Q: The target is the DUF4377 domain-containing protein from Pseudomonadota, and the binder is a nanobody. Each chain is numbered sequentially.
Target sequence: MRKIIFTAAMLLALTACKDGTDSRLMDAAKHTDFIGDPSSVQFRNVADGAPGVICGEVKYQTADGRWVEWAPFILQTRALELRDRYSDSPVDELNEKLCNP
Starting nanobody, the first template: QVQLVESGGGLVQAGGSLRLSCGASGTIGDILETGWYRQASGKQRELVASIYASGVTLYADSVKGRFTISRDNAKNTVYLQMNSLKPEDTAVYYCKARIFRDYRTYDYWGQGTQVTVSS

Here is the predicted structure of the unmutated complex.
Amino acid sequence: MRKIIFTAAMLLALTACKDGTDSRLMDAAKHTDFIGDPSSVQFRNVADGAPGVICGEVKYQTADGRWVEWAPFILQTRALELRDRYSDSPVDELNEKLCNP
Amino acid sequence: QVQLVESGGGLVQAGGSLRLSCGASGTIGDILETGWYRQASGKQRELVASIYASGVTLYADSVKGRFTISRDNAKNTVYLQMNSLKPEDTAVYYCKARIFRDYRTYDYWGQGTQVTVSS
């Protein structure tokens, strides 16, 4: 008597943890001058944009302890930038090219 | 601590071409954005073209298809190729760089280079 046990490992594509993205975002919070407490940050709606660009929303505490709720951000290099004021260029067009390529 | 030096301006006839250069030197850090702005006599300064760390570019509608911004990262230099020049392109052209350094963002401007397009 041989019992063949089929273990159907259902490889549900668990949403791949974005460990590299999470690490980059937390490092960016430490390099962002408008964030008073980098340990306070929370991220949502995070997505890759153009090469090397991350976009999303950030909740954070300022240096004077005030909470800012879900501000749209862009990350191009090492610091978060707010998507309504990071450039003198027309930010609506720029946001489309950087965040929704 | 950052210096931007523009070059390549001058006098050219309508339909002609010029290439502007913006060389950056000093304690540069991370360059987030480099752009060309222009100011014609009696007008406000306006964006002409910009290039971002990602390689994304933007152009003013008035120059699309005629001007091309490009970058040489090894030389910390940004170029503006200006083709099919018109008299209305006459202005002082300024280079601006937005730089992240020491946990802060800084804006630096060059001194400007005159471009004159004769009819």
């Amino acid at each position: 008597m041989r019992k063949i046990i089929f273990t159907a490992a259902m490889l549900l594509a668990l949403t791949a943890c974005k460990d590299g993205t999470d690490s980059r975002l937390m490092d960016a919070a430490k390099h962002t001058d408008f964030i008073g407490d980098p340990s306070s940050v929370q991220f949502r709606n995070v997505a890759d944009g153009a090469p090397g660009v991350i976009c999303g929303e950030v909740k954070y505490q300022t240096a004077d302890g005030r909470w800012v709720e879900w501000a749209p951000f862009i990350l191009q290099t090492r610091a978060l930038e707010l998507r309504d004021r990071y450039s003198d260029s027309p930010v609506d067009e720029l946001n489309e090219k950087l965040c929704n390529p | 601590q950052v210096q931007l030096v523009e070059s390549g301006g001058g006098l050219v006839q309508a339909g002609g071409s010029l290439r502007l250069s913006c060389g950056a030197s000093g304690t540069i850090g991370d360059i987030l954005e480099t752009g060309w702005y222009r100011q014609a006599s009696g007008k406000q300064r306006e964006l002409v073209a910009s290039i971002y760390a990602s390689g994304v570019t933007l152009y003013a509608d008035s120059v699309k298809g005629r001007f091309t911004i490009s970058r040489d990262n090894a030389k910390n230099t940004v170029y503006l190729q200006m083709n099919s020049l018109k008299p209305e392109d006459t202005a002082v052209y300024y280079c601006k760089a937005r730089i992240f350094r020491d946990y802060r963002t800084y804006d630096y401007w060059g001194q400007g280079t005159q471009v004159t397009v004769s009819s």
Every structure and every outcome here is computed by a prediction model; none is measured in the laboratory. The first step is V56I, in CDR2. What does it do?

A: It makes the design much less likely to bind, by the model, so the template stays as it is. The binder's Val56 packs against the target's Lys97 and Leu98. With isoleucine the model no longer settles on a confident placement. The two side chains are alike in character, so the extra bulk may be what this spot tolerates poorly.

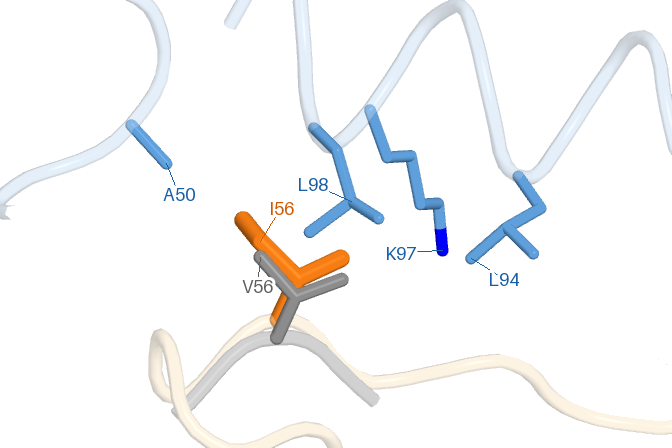
V56I in close-up, with the old side chain gray, the new one orange and the target's Ala50, Leu94, Lys97 and Leu98 blue. These views use one predicted model apiece and draw its polar contacts as dashes; the text follows the consensus of the predictions, so the two can differ.

Q: The next step joins three swaps, E33K/R98Y/F100V, in CDR1 and CDR3. How does the trio fare?

A: Predicted affinity is far lower, and the template is kept. In it, Glu33 hydrogen-bonds to the target's Ser87, Arg98 forms a salt bridge with the target's Glu81 and also holds Tyr86, and Phe100 lies against the target's Arg78 and Ala79. None of the three replacements gets a reliable position. Losing the positive charge that faces Glu81 probably hurts, but the trio can't show which swap matters most.

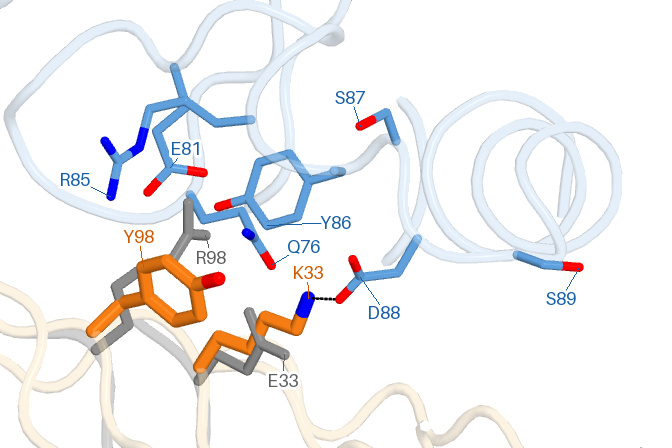
E33K and R98Y in close-up, with target residues Gln76, Glu81, Arg85, Tyr86, Ser87, Asp88 and Ser89.

Q: T57P is next, in CDR2. What happens there?

A: The predicted effect is strongly negative, and the swap is dropped. The backbone of the binder's Thr57 hydrogen-bonds to the target's Lys97. After the change, the model can't place the binder with confidence. Proline stiffens the backbone and can't donate a backbone hydrogen bond, which may be the trouble.

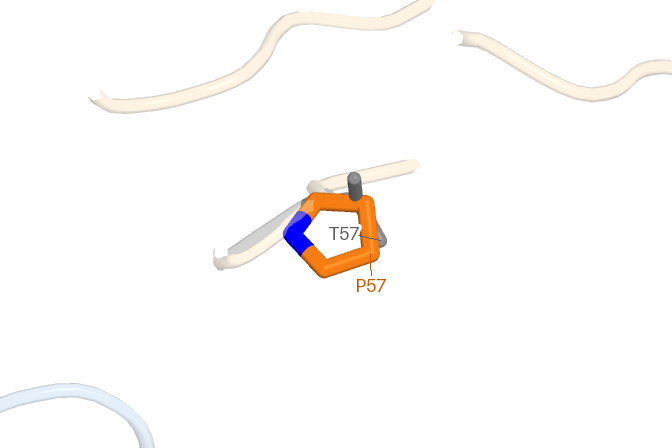
T57P in close-up, laid onto the earlier design's pose, with no target residue near enough to be drawn.

Q: Proline again, now at another CDR2 position: Y52P. Is it any different?

A: No, it is predicted to be very harmful, and the template stands. Tyr52 does two jobs: it hydrogen-bonds to the target's Ser87 and Ser89, and it packs on the target's Leu94. Proline has neither the aromatic ring nor the hydroxyl, a likely reason that no trustworthy pose comes back.

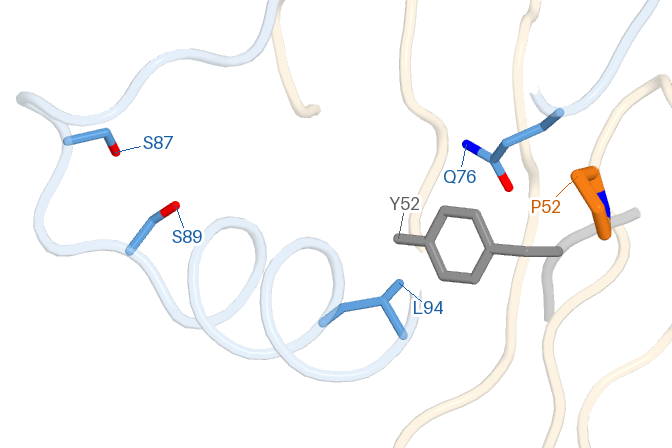
Y52P in close-up, with target residues Gln76, Ser87, Ser89 and Leu94.

Q: What if position 52 becomes polar instead, in the set Y52Q/S54L/R98Y?

A: The design is again much less likely to bind, by the model, and the set isn't carried forward. Glutamine keeps some polarity at 52 but gives up the ring. Ser54 makes only marginal contact with the target's Ala50, Pro51, Val53 and Leu98, and leucine is far bulkier. R98Y removes the charge that pairs with the target's Glu81. Any of these could contribute, and with no confident pose the blame can't be divided.

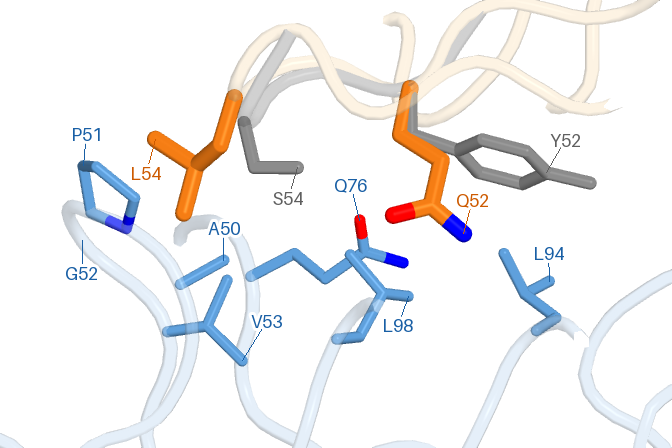
Y52Q and S54L in close-up, laid onto the earlier design's pose, with target residues Ala50, Pro51, Gly52, Val53, Gln76, Leu94 and Leu98.

Q: Back in CDR1, the step is L32H. How does histidine do?

A: Badly: predicted affinity is far lower, and leucine stays. The binder's Leu32 packs on the target's Thr77, and the histidine variant has no dependable placement. Trading a greasy side chain for a more polar one probably weakens this contact.

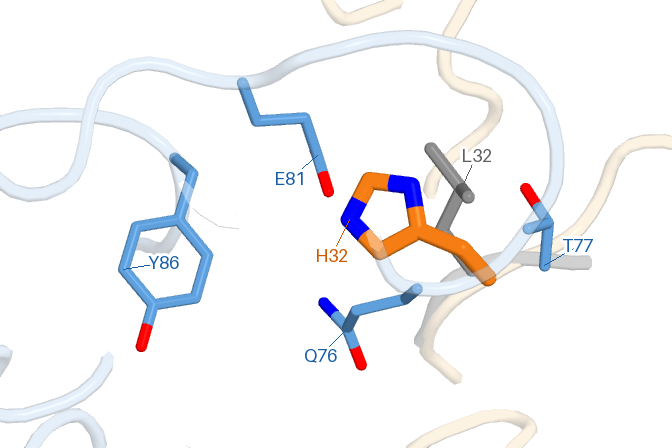
L32H in close-up, laid onto the earlier design's pose, with target residues Gln76, Thr77, Glu81 and Tyr86.

Q: K96S comes next, at the start of CDR3. What is the result?

A: It is predicted to be very harmful, so Lys96 remains. That lysine forms a salt bridge with the target's Asp88. Serine carries no charge and can't replace it, which fits the model's failure to find a firm pose.

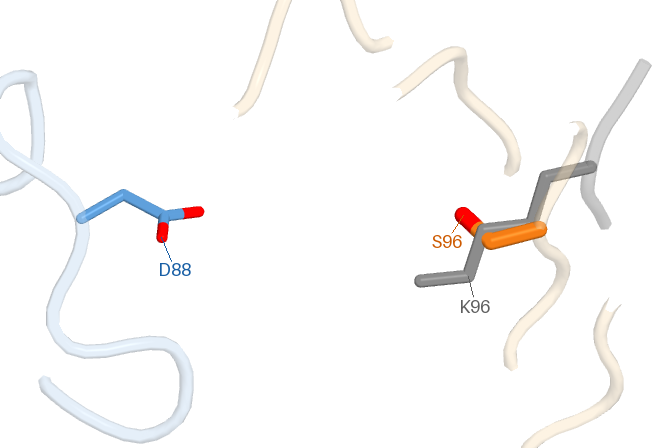
K96S in close-up, with the target's Asp88.

Q: Further along CDR3, the step is Y103H. Does it shift anything?

A: Hardly: it is predicted to be harmless, leaving binding about where it was. With no gain, the template keeps its tyrosine. Both Tyr103 and His103 pack on the target's His31, so the contact survives the change of ring.

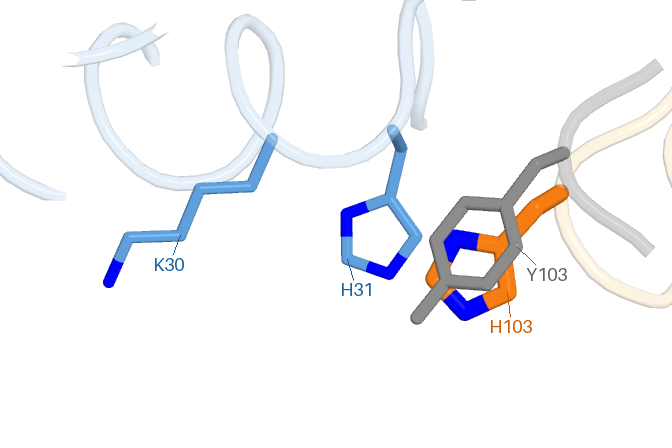
Y103H in close-up, with target residues Lys30 and His31.

Q: D30N removes a negative charge in CDR1. What follows?

A: The design is less likely to bind, by the model, and the swap is set aside. In this template Asp30 only brushes the target's Thr77, so the contacts alone don't account for the drop. The target's Arg78 is close by, and losing a negative charge near it may matter.

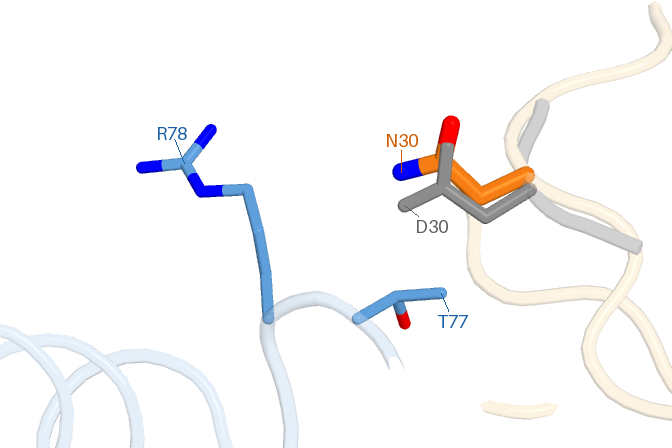
D30N in close-up, with target residues Thr77 and Arg78.

Q: Now three swaps together, S50R/S54A/R101L, two in CDR2 and one in CDR3. What do they do?

A: Predicted affinity is higher, and all three enter the template. Arg50 keeps the hydrogen bond to the target's Ser89 that Ser50 made and adds a salt bridge with Asp88, a plausible source of the gain. Ala54 still touches its surroundings only lightly, and position 101 has no steady contact before or after. Elsewhere, Asp30 now hydrogen-bonds to the target's Thr77 and Leu32 reaches Gln76 and Ala79, while Tyr52, Thr57 and Arg98 each lose a hydrogen bond. The swaps weren't tested apart, so the credit stays shared.

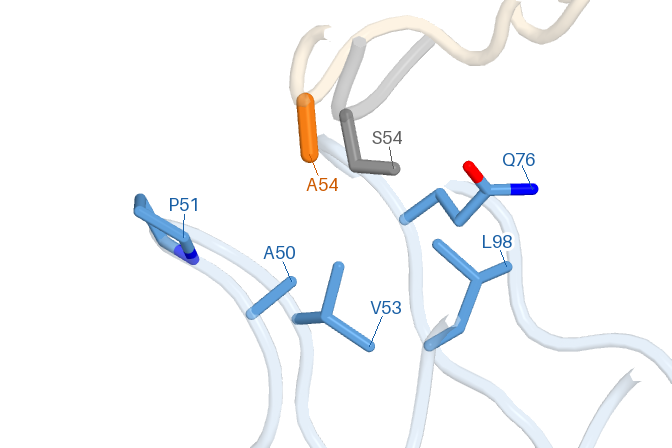
S54A in close-up, with target residues Ala50, Pro51, Val53, Gln76 and Leu98.

Q: On this new template, L32D puts a charge in CDR1. Is it tolerated?

A: Not well: the predicted effect is negative, and Leu32 is kept. Asp32 packs on the target's Gln76 and Thr77 and even gains a hydrogen bond to Thr77, but it loses Ala79 and sits near Glu81, another negative charge. That repulsion is a likely cost. The neighbouring Asp30 also gives up its own bond to Thr77.

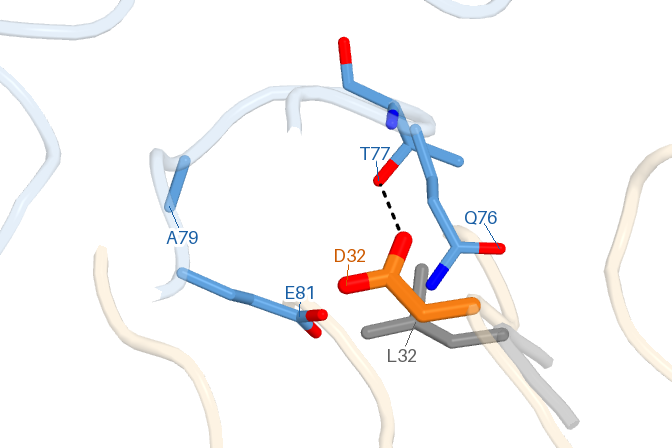
L32D in close-up, with target residues Gln76, Thr77, Ala79 and Glu81.

Q: The next set is A54M/F100I/Y103Q, spanning CDR2 and CDR3. What becomes of it?

A: It is much less likely to bind, by the model, and the template is unchanged. Phe100 packs on the target's Arg78 and Ala79, Tyr103 on His31, and Ala54 makes only slight contact. None of the newcomers has a confident position. Two aromatic rings vanish at once, which may weaken the CDR3 contacts, though the added bulk at 54 could also count.

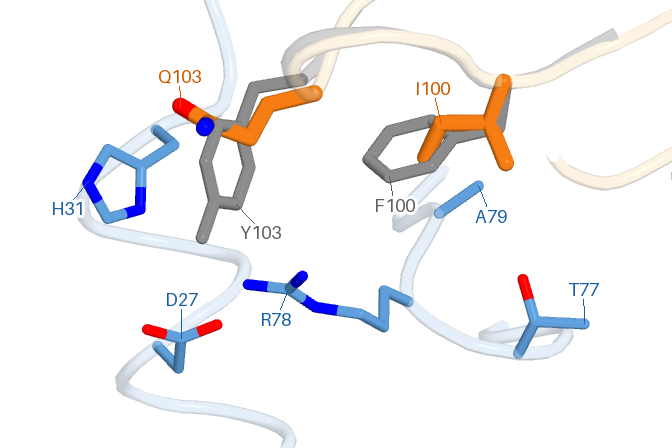
F100I and Y103Q in close-up, laid onto the earlier design's pose, with target residues Asp27, His31, Thr77, Arg78 and Ala79.

Q: What about reversing the charge in CDR1, with D30R?

A: Predicted affinity falls a long way, and Asp30 stays. In the current template it packs on and hydrogen-bonds to the target's Thr77. Arginine there would bring a positive charge towards the target's Arg78, so repulsion is a reasonable guess, but the model offers no firm pose to check it against.

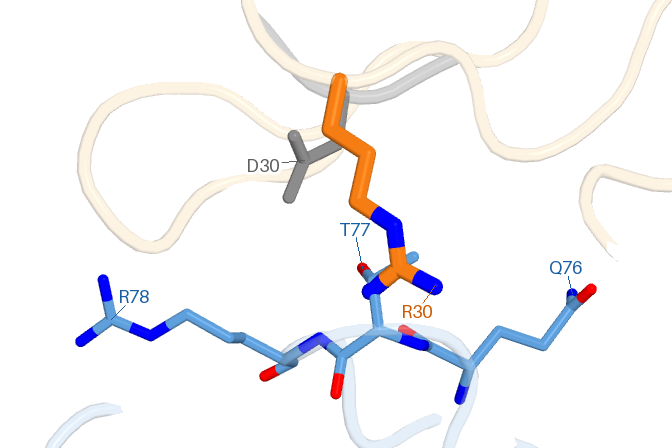
D30R in close-up, laid onto the earlier design's pose, with target residues Gln76, Thr77 and Arg78.

Q: Another trio follows: E33M/F100E/Y103Q. How does it score with the model?

A: It is predicted to be very harmful, and none of it is retained. Glu33 now has only a glancing contact with the target's Tyr86, whereas Phe100 packs on Arg78 and Ala79 and Tyr103 on His31. Glutamate at 100 could in principle attract Arg78, but it gives up the nonpolar ring, perhaps a poor trade. The three effects can't be separated.

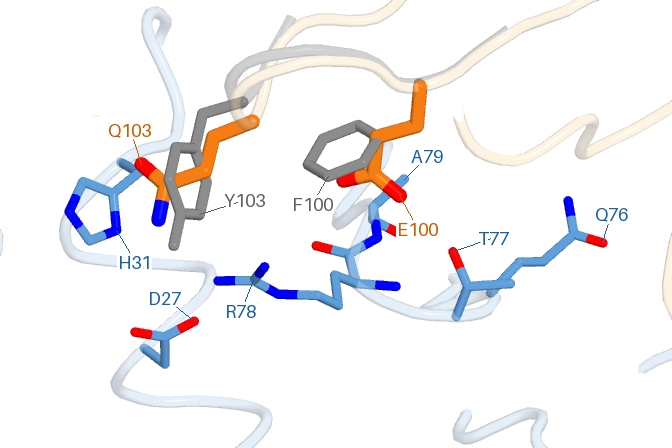
F100E and Y103Q in close-up, laid onto the earlier design's pose, with target residues Asp27, His31, Gln76, Thr77, Arg78 and Ala79.

Q: Position 103 is changed once more, this time alone, as Y103V. What does valine do?

A: It makes the design much more likely to bind, by the model, and it joins the template. Val103 still packs on the target's His31, and now also on Asp33, with a hydrogen bond between the two backbones. Next to it, the binder's Arg104 gains a salt bridge with Asp33. The smaller side chain may let CDR3 come closer here. Arg50 loses its salt bridge with Asp88, yet the predicted balance is strongly favourable.

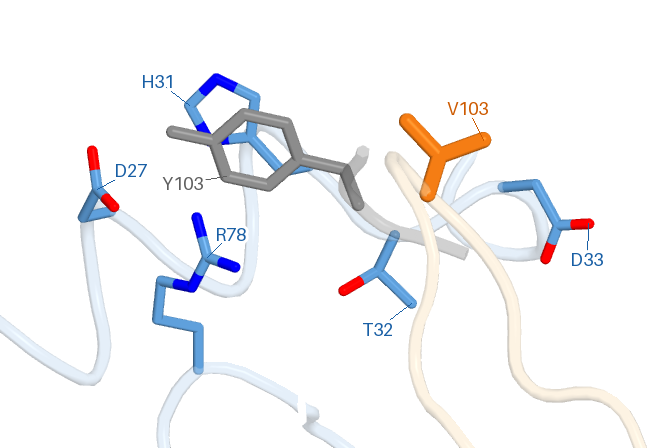
Y103V in close-up, with target residues Asp27, His31, Thr32, Asp33 and Arg78.

Q: Near the end of CDR3, the step is T105N. Does one polar residue stand in for another?

A: Not by the model: the predicted effect is strongly negative, and Thr105 is kept. Oddly, Asn105 still hydrogen-bonds to and packs on the target's Glu81, as threonine does. The losses are in CDR1, where Asp30 drops its contacts with Thr77 and Arg78 that rely on hydrogen bonding and charge, and Leu32 leaves Ala79. Why this swap would disturb them, the contacts don't say.

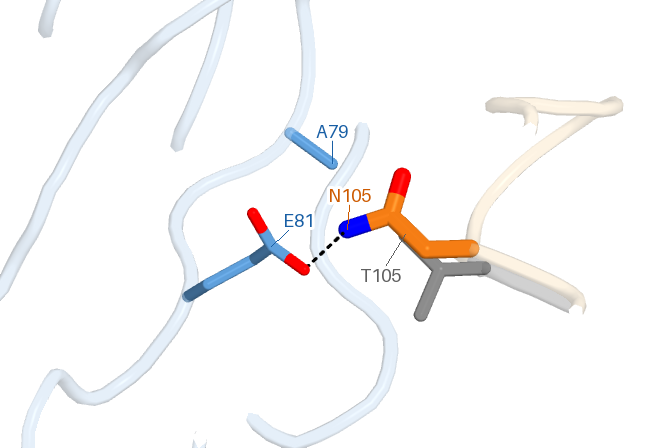
T105N in close-up, with target residues Ala79 and Glu81.

Q: Three swaps again, D30S/R50N/F100L, one in each CDR. What is the outcome?

A: Predicted affinity is far lower, so the template holds. Ser30 still packs on the target's Thr77 but loses the hydrogen bond and the salt bridge with Arg78. Asn50 keeps Ser89 but not the backbone of Asp88. Leu100 retains both of its partners, Arg78 and Ala79. Leu32 and Val103 lose contacts too, while Glu33 and Tyr52 each gain a bond to Ser87. The missing charges at 30 and 50 are the likelier problem, though the set can't prove it.

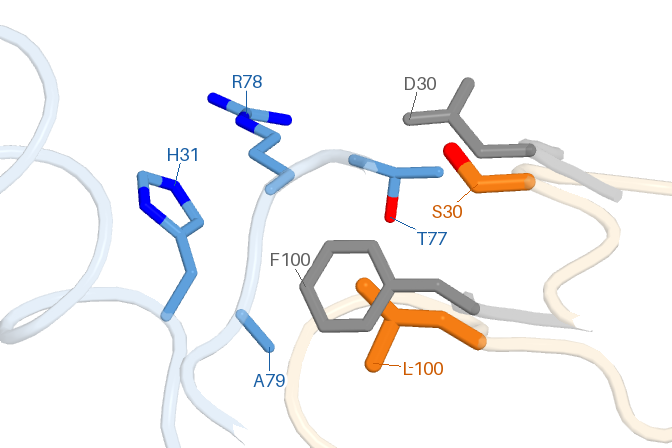
D30S and F100L in close-up, with target residues His31, Thr77, Arg78 and Ala79.

Q: CDR2's position 57 returns, now as T57Y. Does a large aromatic residue help?

A: No, the design becomes much less likely to bind, by the model, and threonine stays. Both Thr57 and Tyr57 graze the target's Lys97 and do little else, so the contacts don't explain the size of the fall.

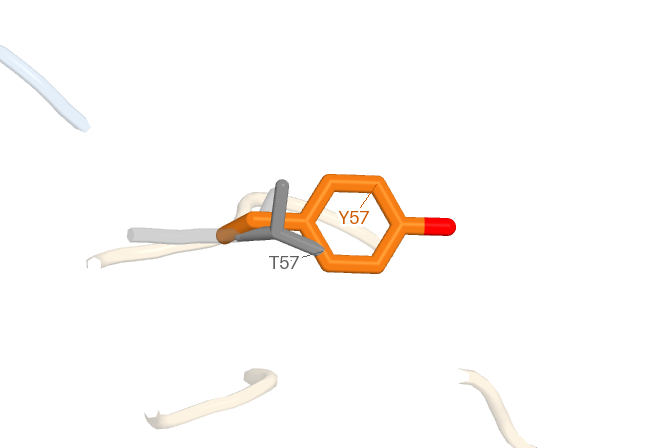
T57Y in close-up, with no target residue near enough to be drawn.

Q: And R50K/Y52W/L58Y, all in CDR2?

A: Together they are predicted to be very harmful, and the template is unchanged. Lys50 forms a salt bridge with the target's Asp88 but loses the bond to Ser89. Trp52 packs on Gln76, Leu94 and Leu98, without tyrosine's hydrogen bond to Ser89. Tyr58 only skims Glu93 and Lys97, where Leu58 packs firmly. Lost polar contacts with Ser89 may be part of the cause, but no single swap can be blamed.

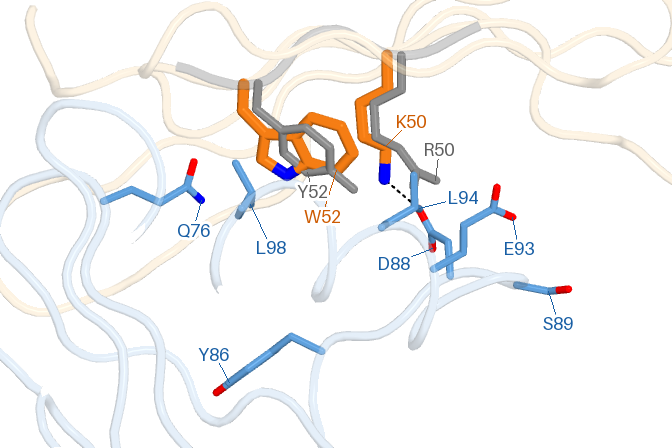
R50K and Y52W in close-up, with target residues Gln76, Tyr86, Asp88, Ser89, Glu93, Leu94 and Leu98.

Q: That was the last step. Which design stands as the overall best?

A: The template from Y103V, which also carries S50R/S54A/R101L. It is predicted to bind far better than the start, with moderate confidence in its interface.
Final nanobody: QVQLVESGGGLVQAGGSLRLSCGASGTIGDILETGWYRQASGKQRELVARIYAAGVTLYADSVKGRFTISRDNAKNTVYLQMNSLKPEDTAVYYCKARIFLDVRTYDYWGQGTQVTVSS

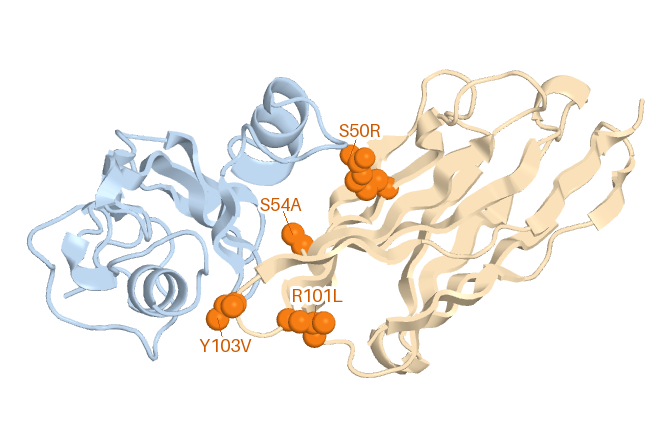
The whole final complex, with the target pale blue, the binder pale orange and the side chains that differ from the start as orange spheres.

Q: What, then, does this target want from a binder?

A: The predictions favor charges matched to the target's own. Lys96 faces Asp88, Arg98 faces Glu81 and Arg104 faces Asp33, while Asp30 faces Arg78. Removing the charge at 96 or 30 alone is predicted to hurt; Arg98 was changed only within sets, and Arg104 never.

They also favor a nonpolar residue at 32, where both histidine and aspartate do worse, and valine at 56. At 52, tyrosine combines a ring with a hydroxyl; proline alone fails, and glutamine and tryptophan fail in company. Phe100 looks worth keeping, though it too was only changed alongside others. At 50, arginine came in with a successful set, and both sets that replaced it did worse.

Position 103 favors a compact nonpolar side chain: valine beats tyrosine clearly, while histidine merely equals it. Thr57 and Thr105 are best left alone, even though their contacts don't fully show why.

What to avoid, by these predictions, is proline in CDR2 at 52 or 57, a negative charge near Glu81, a positive one near Arg78, and the assumption that a preserved contact means preserved binding.